Minibinder design against a glycosidase from Candidatus Aminicenantes

Target sequence: MINKKGVREKLHVVKLRITLKGKLVCLPEKVVLKPGDKIIWRWSGAQDYPFGLVIKSPYTPLTRHFYTTSLKPGVEKKIEANALKCAPAGHYHYLVAAYVDNRILVEDPEIIVRPPDKGGP

Starting binder: GLVEVNIDIDGMSLEEIREALNEVYKEYAGYEDVPVNITLVASDPDSVDEEMFIEILKAQRAAQEAAQQ

Folding the sequences together gives this model.
Amino acid sequence: MINKKGVREKLHVVKLRITLKGKLVCLPEKVVLKPGDKIIWRWSGAQDYPFGLVIKSPYTPLTRHFYTTSLKPGVEKKIEANALKCAPAGHYHYLVAAYVDNRILVEDPEIIVRPPDKGGP
Amino acid sequence: GLVEVNIDIDGMSLEEIREALNEVYKEYAGYEDVPVNITLVASDPDSVDEEMFIEILKAQRAAQEAAQQ
């Protein structure tokens, strides 16, 4: 089907890092997706901390509701997800957390889903 | 290289998740030069709330630390 090959599924990157004051931040804090887009959460630090995310609304715009990963040095530190092809347009708050030095650090970023481009069926 | 293990945790209790994590690390305990990356996912919005999410992160760290002793 030409729409699946002709639709420009974009890759979005959210960088996760810990500030000098020990705060977890997501960059960007709000990511705008279209249905079918790919998103990667990339850990920018060198330390080996488990991290993940959970969609706070009852409906997820992603293929999964919850993702975690544990990290090892020398491995690219990321979570990969896709926005559902049928994801309704809207705002979806999610929680990002990391377990750092016996503490849980959290942030409340947002996924915004826009309608797909015209040109599909 | 890297051992990737994906576990779908829909319908699992926290205790079952801890056991699954420990079993993965136990299976690969003799592989000193092979890092193990365990990814947990859930599709059901009722499977993991914020409180459960936090406990899962703690369990992942605890299992990782136990495997390195």
């Amino acid at each position: 089907m030409i729409n699946k090959k002709g639709v420009r599924e974009k890759l979005h990157v959210v960088k996760l890092r810990i500030t000098l004051k020990g705060k977890l931040v997501c960059l960007p804090e709000k990511v705008v997706l279209k249905p079918g887009d790919k998103i990667i959460w990339r850990w920018s630090g060198a330390q080996d901390y488990p991290f993940g995310l959970v969609i706070k609304s009852p409906y997820t715009p992603l293929t999964r509701h919850f993702y975690t990963t544990s990290l090892k040095p020398g491995v690219e530190k990321k979570i990969e997800a896709n926005a559902l092809k049928c994801a309704p347009a809207g705002h979806y708050h999610y929680l990002v957390a990391a377990y750092v030095d016996n503490r849980i650090l959290v942030e409340d970023p947002e996924i915004i889903v826009r309608p797909p481009d015209k040109g599909g069926p | 290289g890297l051992v990737e293990v994906n576990i779908d945790i829909d319908g699992m209790s926290l205790e079952e998740i801890r056991e699954a994590l420990n079993e993965v690390y136990k299976e690969y305990a003799g592989y000193e030069d092979v890092p193990v990356n365990i990814t947990l996912v859930a599709s059901d919005p009722d499977s993991v709330d914020e409180e459960m999410f936090i406990e899962i992160l703690k369990a992942q760290r605890a299992a990782q630390e136990a495997a390195q002793q």

Every structure and binding outcome described here came from computation, and none was measured in an experiment.

Trial 1. Leu40Thr and Ala42Asn changed the binder's second strand, where Leu40 paired its backbone with target Thr68, and Ala42 paired with target His65 and Phe66 while resting against the Phe66 ring. The variant was predicted to bind far more weakly than the starting design, which remained the current lead. It could not be placed reliably. Backbone bonds need no particular side chain, but two polar replacements may have unsettled the strand that presented them.

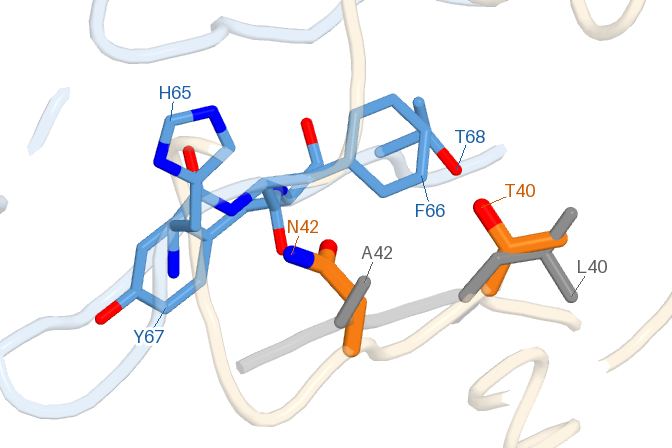
Ala42Asn and Leu40Thr overlaid on the earlier pose near target His65, Phe66, Tyr67 and Thr68, with old side chains gray, new ones orange and target residues blue. These views use one predicted model apiece and draw its polar contacts as dashes; the discussion ignores those that don't recur across predictions.

Trial 2. Glu50Gln and Ile54Phe fell in the binder's second helix. Glu50 had formed a salt bridge with target Lys56 and touched target Leu95, while Ile54 lay against target Ile104. The pair was computed to be strongly unfavorable, and no dependable complex emerged. Glutamine cannot form a salt bridge and phenylalanine needs more room, so either could have been responsible.

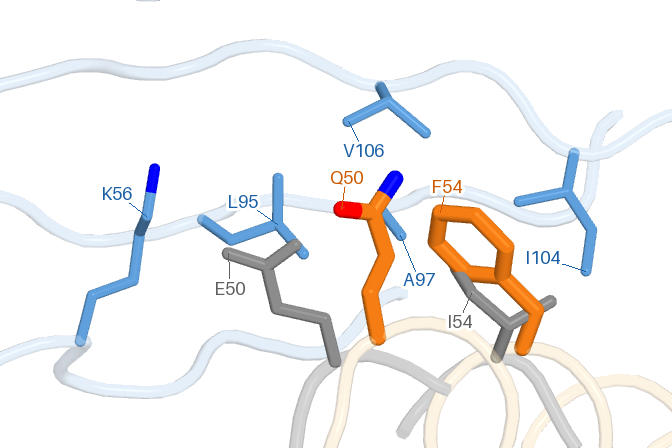
Ile54Phe and Glu50Gln with target Lys56, Leu95, Ala97, Ile104 and Val106.

Trial 3. Leu40Tyr enlarged the strand residue paired with target Thr68, and Ile54Ala shortened the helix residue touching target Ile104. Much weaker binding was predicted, with the binder's position left uncertain. Alanine probably gave up hydrophobic contact, and tyrosine may have crowded its neighbors.

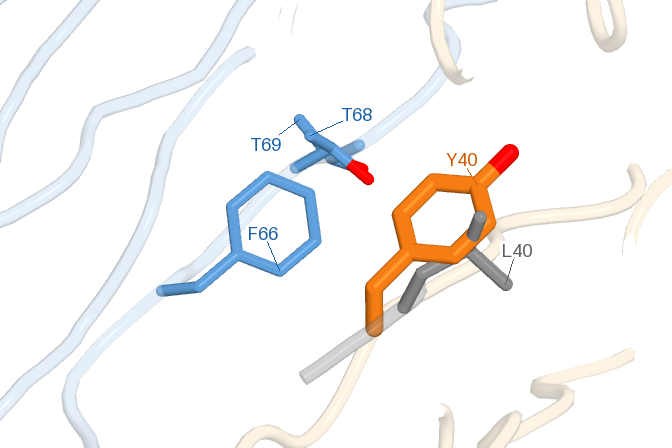
Leu40Tyr overlaid on the earlier pose near target Phe66, Thr68 and Thr69.

Trial 4. Phe53Tyr and Ile56Ser altered two helix residues that met target Phe66. Binder Phe53 also covered target Gly52, Leu53, Val54, Thr68, Leu95 and Ala97. This combination was computed to be highly unfavorable and gave no trustworthy arrangement. Both edits brought hydroxyl groups to a largely nonpolar patch, where they may have lacked hydrogen-bond partners.

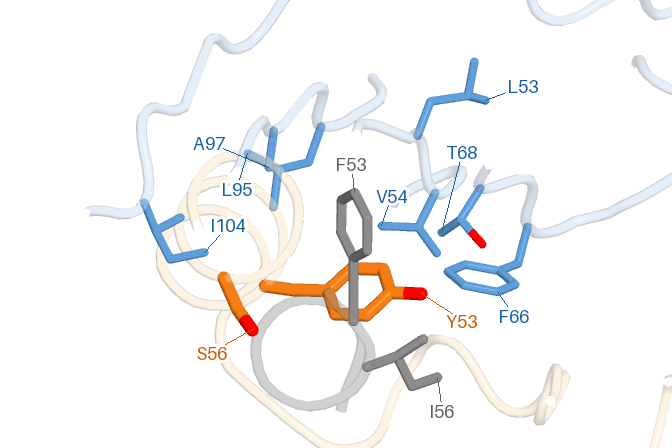
Phe53Tyr and Ile56Ser overlaid on the earlier pose near target Val54, Phe66, Thr68 and Leu95.

Trial 5. Val36Tyr and Ala42His put rings on the second strand. Val36 had only grazed target Ser70 and Lys72, whereas Ala42 was paired with target His65 and Phe66. The variant was predicted to bind more weakly. Tyr36 reached target Lys72 and His42 still touched target Phe66, but the backbone pairing at binder positions 40 and 42 disappeared, as did the links from binder Asp8 and Ser43 to target Arg64. The added bulk may have pried the strands apart.

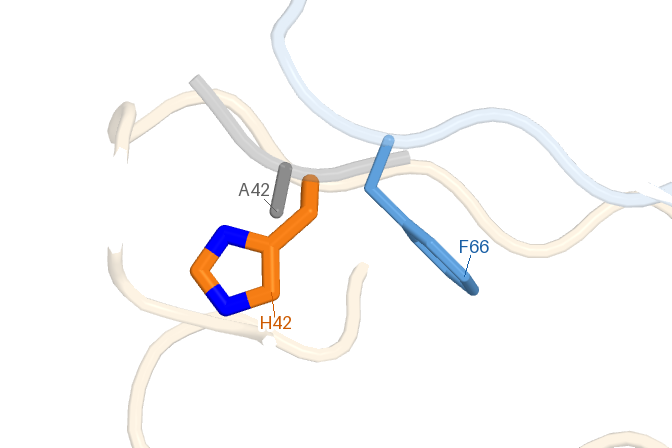
Ala42His beside target Phe66.

Trial 6. Val41Asp replaced a strand residue lying against target Arg64, and Ile56Leu reshaped a helix residue lying against target Phe66. The computed effect was very unfavorable, and the binding geometry was unresolved. Aspartate might have been expected to suit the arginine, but it is a poor strand former, which could have outweighed any attraction. The leucine's share was unknown.

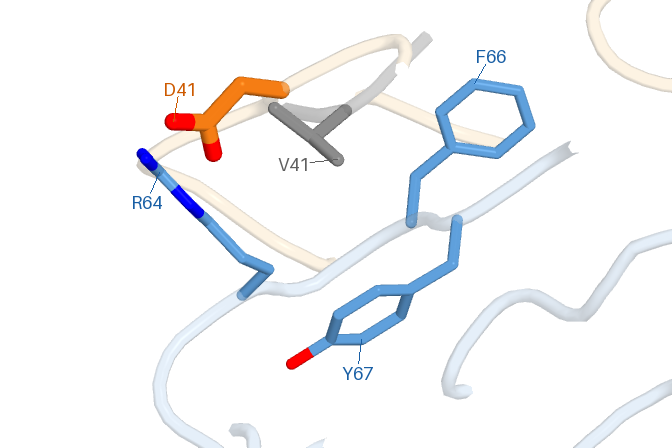
Val41Asp overlaid on the earlier pose near target Arg64, Phe66 and Tyr67.

Trial 7. Phe53Met and Ile54Met placed flexible side chains where the helix met the target patch around Val54, Phe66 and Ile104. The binder was predicted to attach far more weakly and had no well-defined position. Both replacements were hydrophobic, which suggested that nonpolar character alone was not enough here.

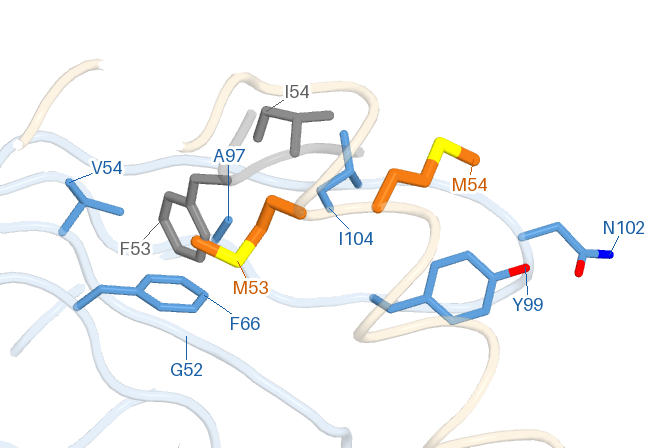
Phe53Met and Ile54Met with target Gly52, Val54, Phe66, Ala97 and Ile104.

Trial 8. Val41Asp, at the contact with target Arg64, was combined with Glu50Asp, which shortened the salt-bridge partner of target Lys56. Together they were computed to be strongly unfavorable, yielding no credible complex. Asp50 kept the charge but may have lacked the reach, and Asp41 may again have weakened the strand.

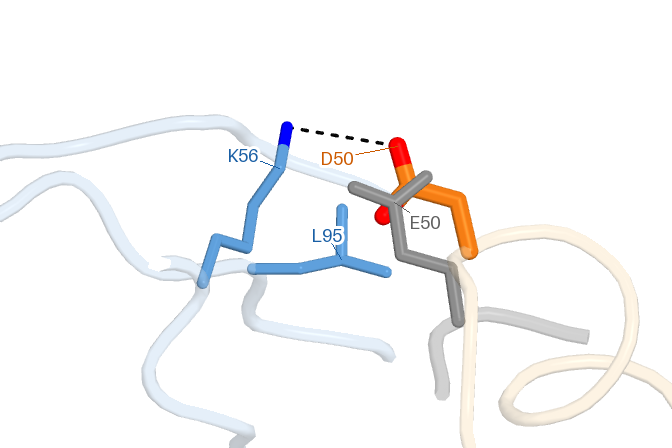
Glu50Asp with target Lys56 and Leu95.

Trial 9. Glu50Gln neutralized the partner of target Lys56. Arg61Ile replaced a helix residue that hydrogen-bonded to the backbone of target Asp48 and leaned on target Pro50 and Tyr99. Predicted binding was far weaker, and the placement was unreliable. Losing polar anchors at two well-separated points on the helix was a plausible cause.

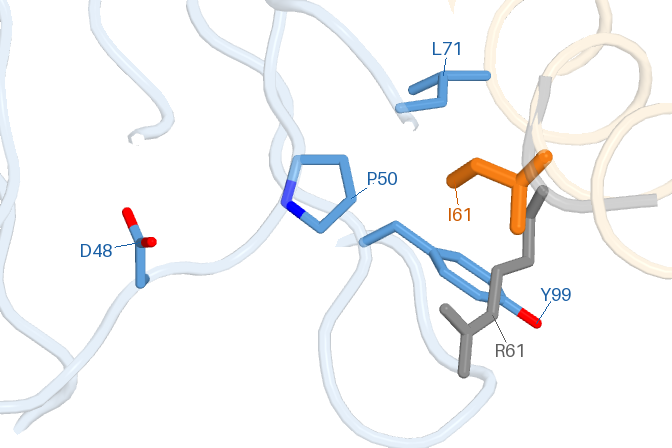
Arg61Ile with target Asp48, Pro50, Leu71 and Tyr99.

Trial 10. Val41Thr added a hydroxyl at the strand's contact with target Arg64. Gln64Tyr changed a helix residue that only brushed target Asp48, Ser70 and Leu71. The variant was predicted to bind more tightly and became the current lead. Thr41 touched target Arg64 and Tyr67, and binder Tyr64 settled against target Leu71 and Pro73. Binder Asn37 and Ile38 gained packing with target Lys72 and Ser70, respectively, although binder Asp8 lost its salt bridge to target Arg64. Threonine's branched shape likely preserved the strand while tyrosine covered additional nonpolar surface, but neither edit was tested alone.

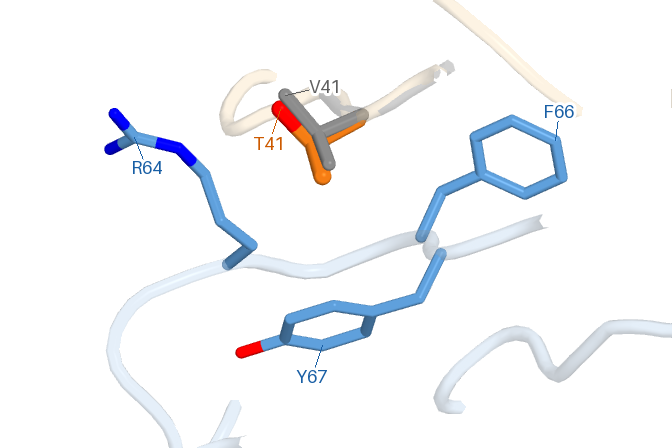
Val41Thr with target Arg64, Phe66 and Tyr67.

Trial 11. Asn37Leu replaced a strand residue hydrogen-bonded to target Thr69 and Lys72. Arg61Asp reversed the charge of a residue now resting on target Pro50, Leu71 and Tyr99. Against the current lead, the pair was computed to be very unfavorable, with no convincing bound structure. Leucine's side chain cannot hydrogen-bond, and the short aspartate may have packed poorly or been repelled by target Asp48.

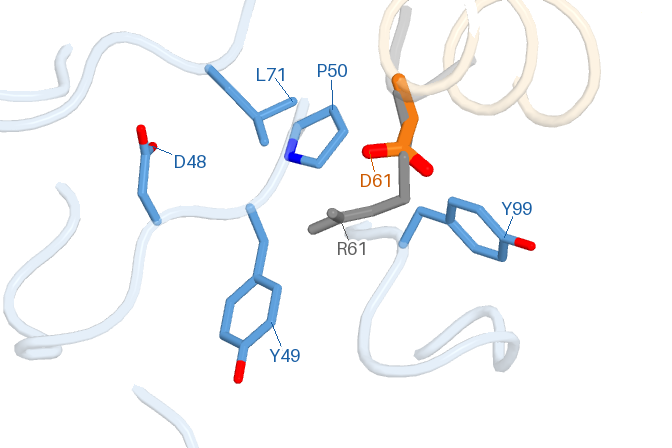
Arg61Asp overlaid on the earlier pose near target Asp48, Pro50, Leu71 and Tyr99.

Trial 12. Asn37Thr and Leu40Asn changed the strand's links to target Thr69 and Lys72 and to target Thr68, respectively. The result was predicted to bind much more weakly, and the binder shifted. Thr37 now met target Arg64, Asn40 scarcely reached target His65, and binder Val36 bonded to target Thr68. Binder Ile38 lost its backbone pairing with target Ser70 and moved against target Phe66. The strand appeared to have slipped along the target, and its new contacts apparently did not compensate.

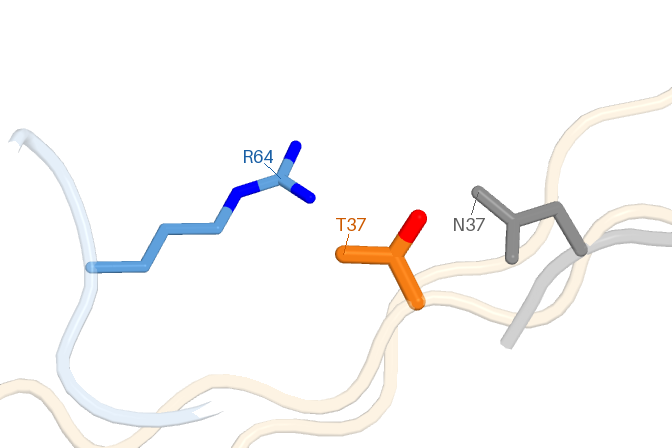
Asn37Thr near target Arg64, with the earlier binder overlaid on the variant's pose.

Trial 13. Thr41Asp changed the strand residue touching target Arg64 and Tyr67. Gln60Ala trimmed a helix residue that hydrogen-bonded to target Thr68 and contacted target Pro50 and Ser70. These edits were computed to be highly unfavorable, leaving the complex ill defined. Alanine could not keep the side-chain hydrogen bond, and aspartate may once more have suited the strand poorly.

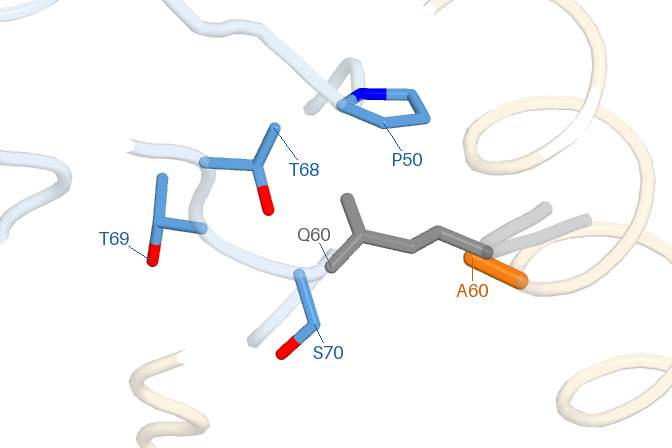
Gln60Ala overlaid on the earlier pose near target Pro50, Thr68, Thr69 and Ser70.

Trial 14. Val36Asp charged a strand position that skimmed target Ser70, Leu71 and Lys72, while Gln60Tyr enlarged the helix's partner for target Thr68. Far weaker binding was predicted, without a dependable placement. A rigid ring may not have fitted where glutamine did, and aspartate may have cost strand stability despite the nearby lysine.

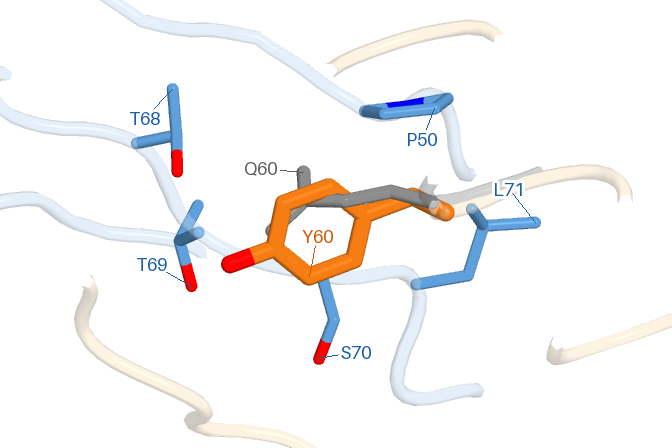
Gln60Tyr overlaid on the earlier pose near target Pro50, Thr68, Ser70 and Leu71.

Trial 15. Thr41Phe put a ring at the contact with target Arg64 and Tyr67, and Phe53Asn removed one from the broad target patch around Gly52, Val54, Phe66 and Leu95. The combination was computed to be favorable and replaced the current lead, retaining Tyr64. Phe41 lay against target Arg64. Asn53 hydrogen-bonded to the backbone of target Gly52 and still touched target Val54 and Phe66. Binder Leu2, Asp33 and Val34 engaged target Lys72 through packing, a salt bridge and a backbone hydrogen bond, respectively, while binder Leu2 and Pro35 left target Val75. An aromatic ring can stack on arginine, and the backbone bond may have offset the cost of burying asparagine, but credit could not be divided between the edits.

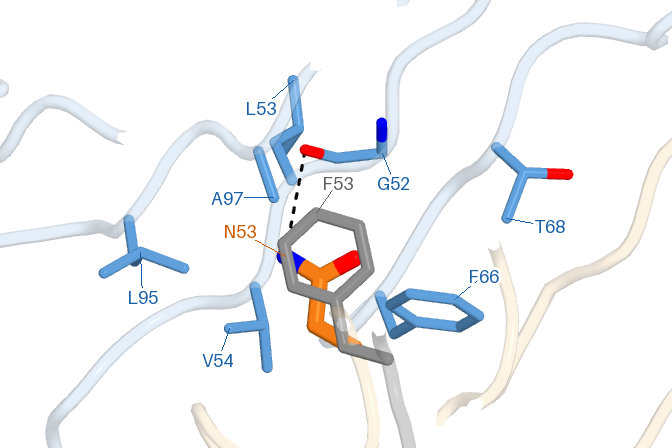
Phe53Asn with target Gly52, Val54, Phe66, Leu95 and Ala97.

Trial 16. Glu50Ile replaced the helix residue that bridged to target Lys56, touched target Leu95 and sat near the like-charged target Asp108. Leu57Lys replaced one nestled against target Phe51, Ala97 and Ile104. The variant was predicted to bind far more weakly, and its position was uncertain. Any relief of repulsion was probably outweighed by losing the salt bridge, placing a charge in a hydrophobic site, or both.

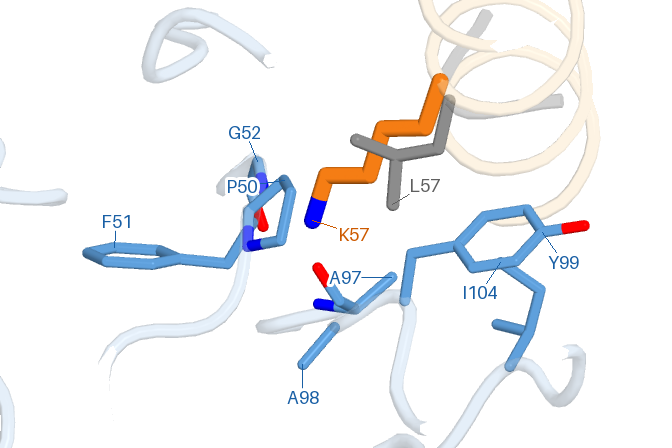
Leu57Lys overlaid on the earlier pose near target Phe51, Ala97, Tyr99 and Ile104.

Trial 17. Phe41Leu removed the ring against target Arg64, and Asp44Phe added one in a loop that hardly reached target His65. The computed outcome was strongly unfavorable. Leu41 touched target Arg64 and Tyr67, Phe44 remained peripheral, and binder Pro45 lost contact with target His65. A disturbed loop or lost stacking may have contributed, but these small contact changes did not explain so large a drop.

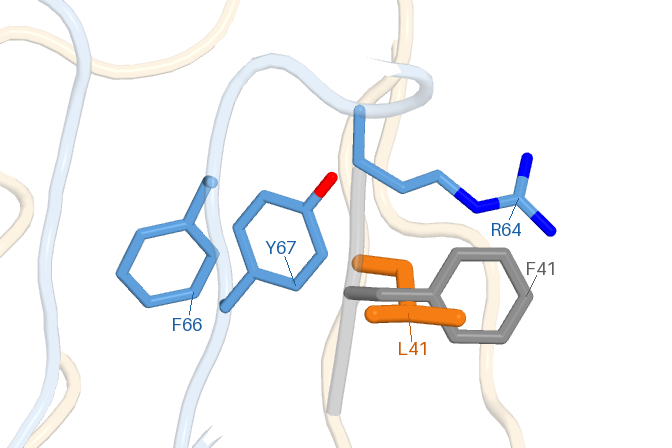
Phe41Leu with target Arg64, Phe66 and Tyr67.

The best design came from trial 15 and differed from the start by Val41Phe, Phe53Asn and Gln64Tyr. It was predicted to bind far more tightly than the starting binder, with a confidently modelled interface.

Final binder: GLVEVNIDIDGMSLEEIREALNEVYKEYAGYEDVPVNITLFASDPDSVDEEMNIEILKAQRAAYEAAQQ

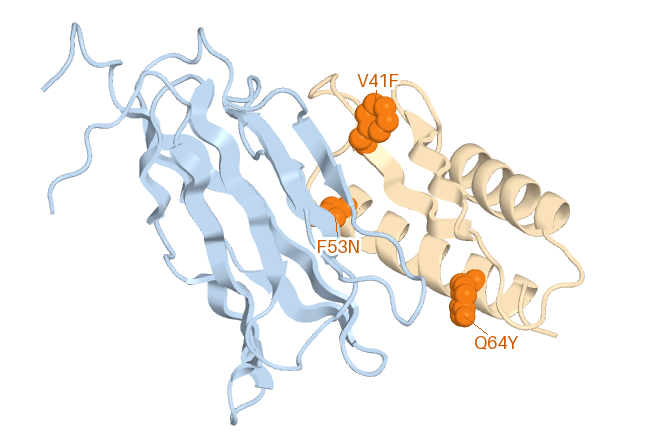
The final complex, with the target pale blue, the binder pale orange and side chains that differ from the start shown as orange spheres.

The predictions favored a binder strand paired with the target's backbone at His65, Phe66 and Thr68, with leucine at binder position 40, a small alanine at 42 and a hydrogen-bonding asparagine at 37. Binder position 41 accommodated valine, threonine or phenylalanine against target Arg64, while a loop supplied Asp33 as a partner for target Lys72.

On the binder's helix, they favored hydrophobic Ile54, Ile56 and Leu57 against target Phe51, Phe66, Ala97 and Ile104, with a compact Asn53 reaching the backbone of target Gly52. Around these sat binder Glu50 for target Lys56, Gln60 near target Thr68 and Thr69, Arg61 for target Tyr99 and Asn102, and aromatic Tyr64 for target Pro73. The predictions argued against aspartate at binder position 41, larger residues at 42, a charge at 57, and replacing Leu40, Glu50, Ile54, Gln60 or Arg61. Because every edit was tested with a partner, these preferences remained inferences about individual positions.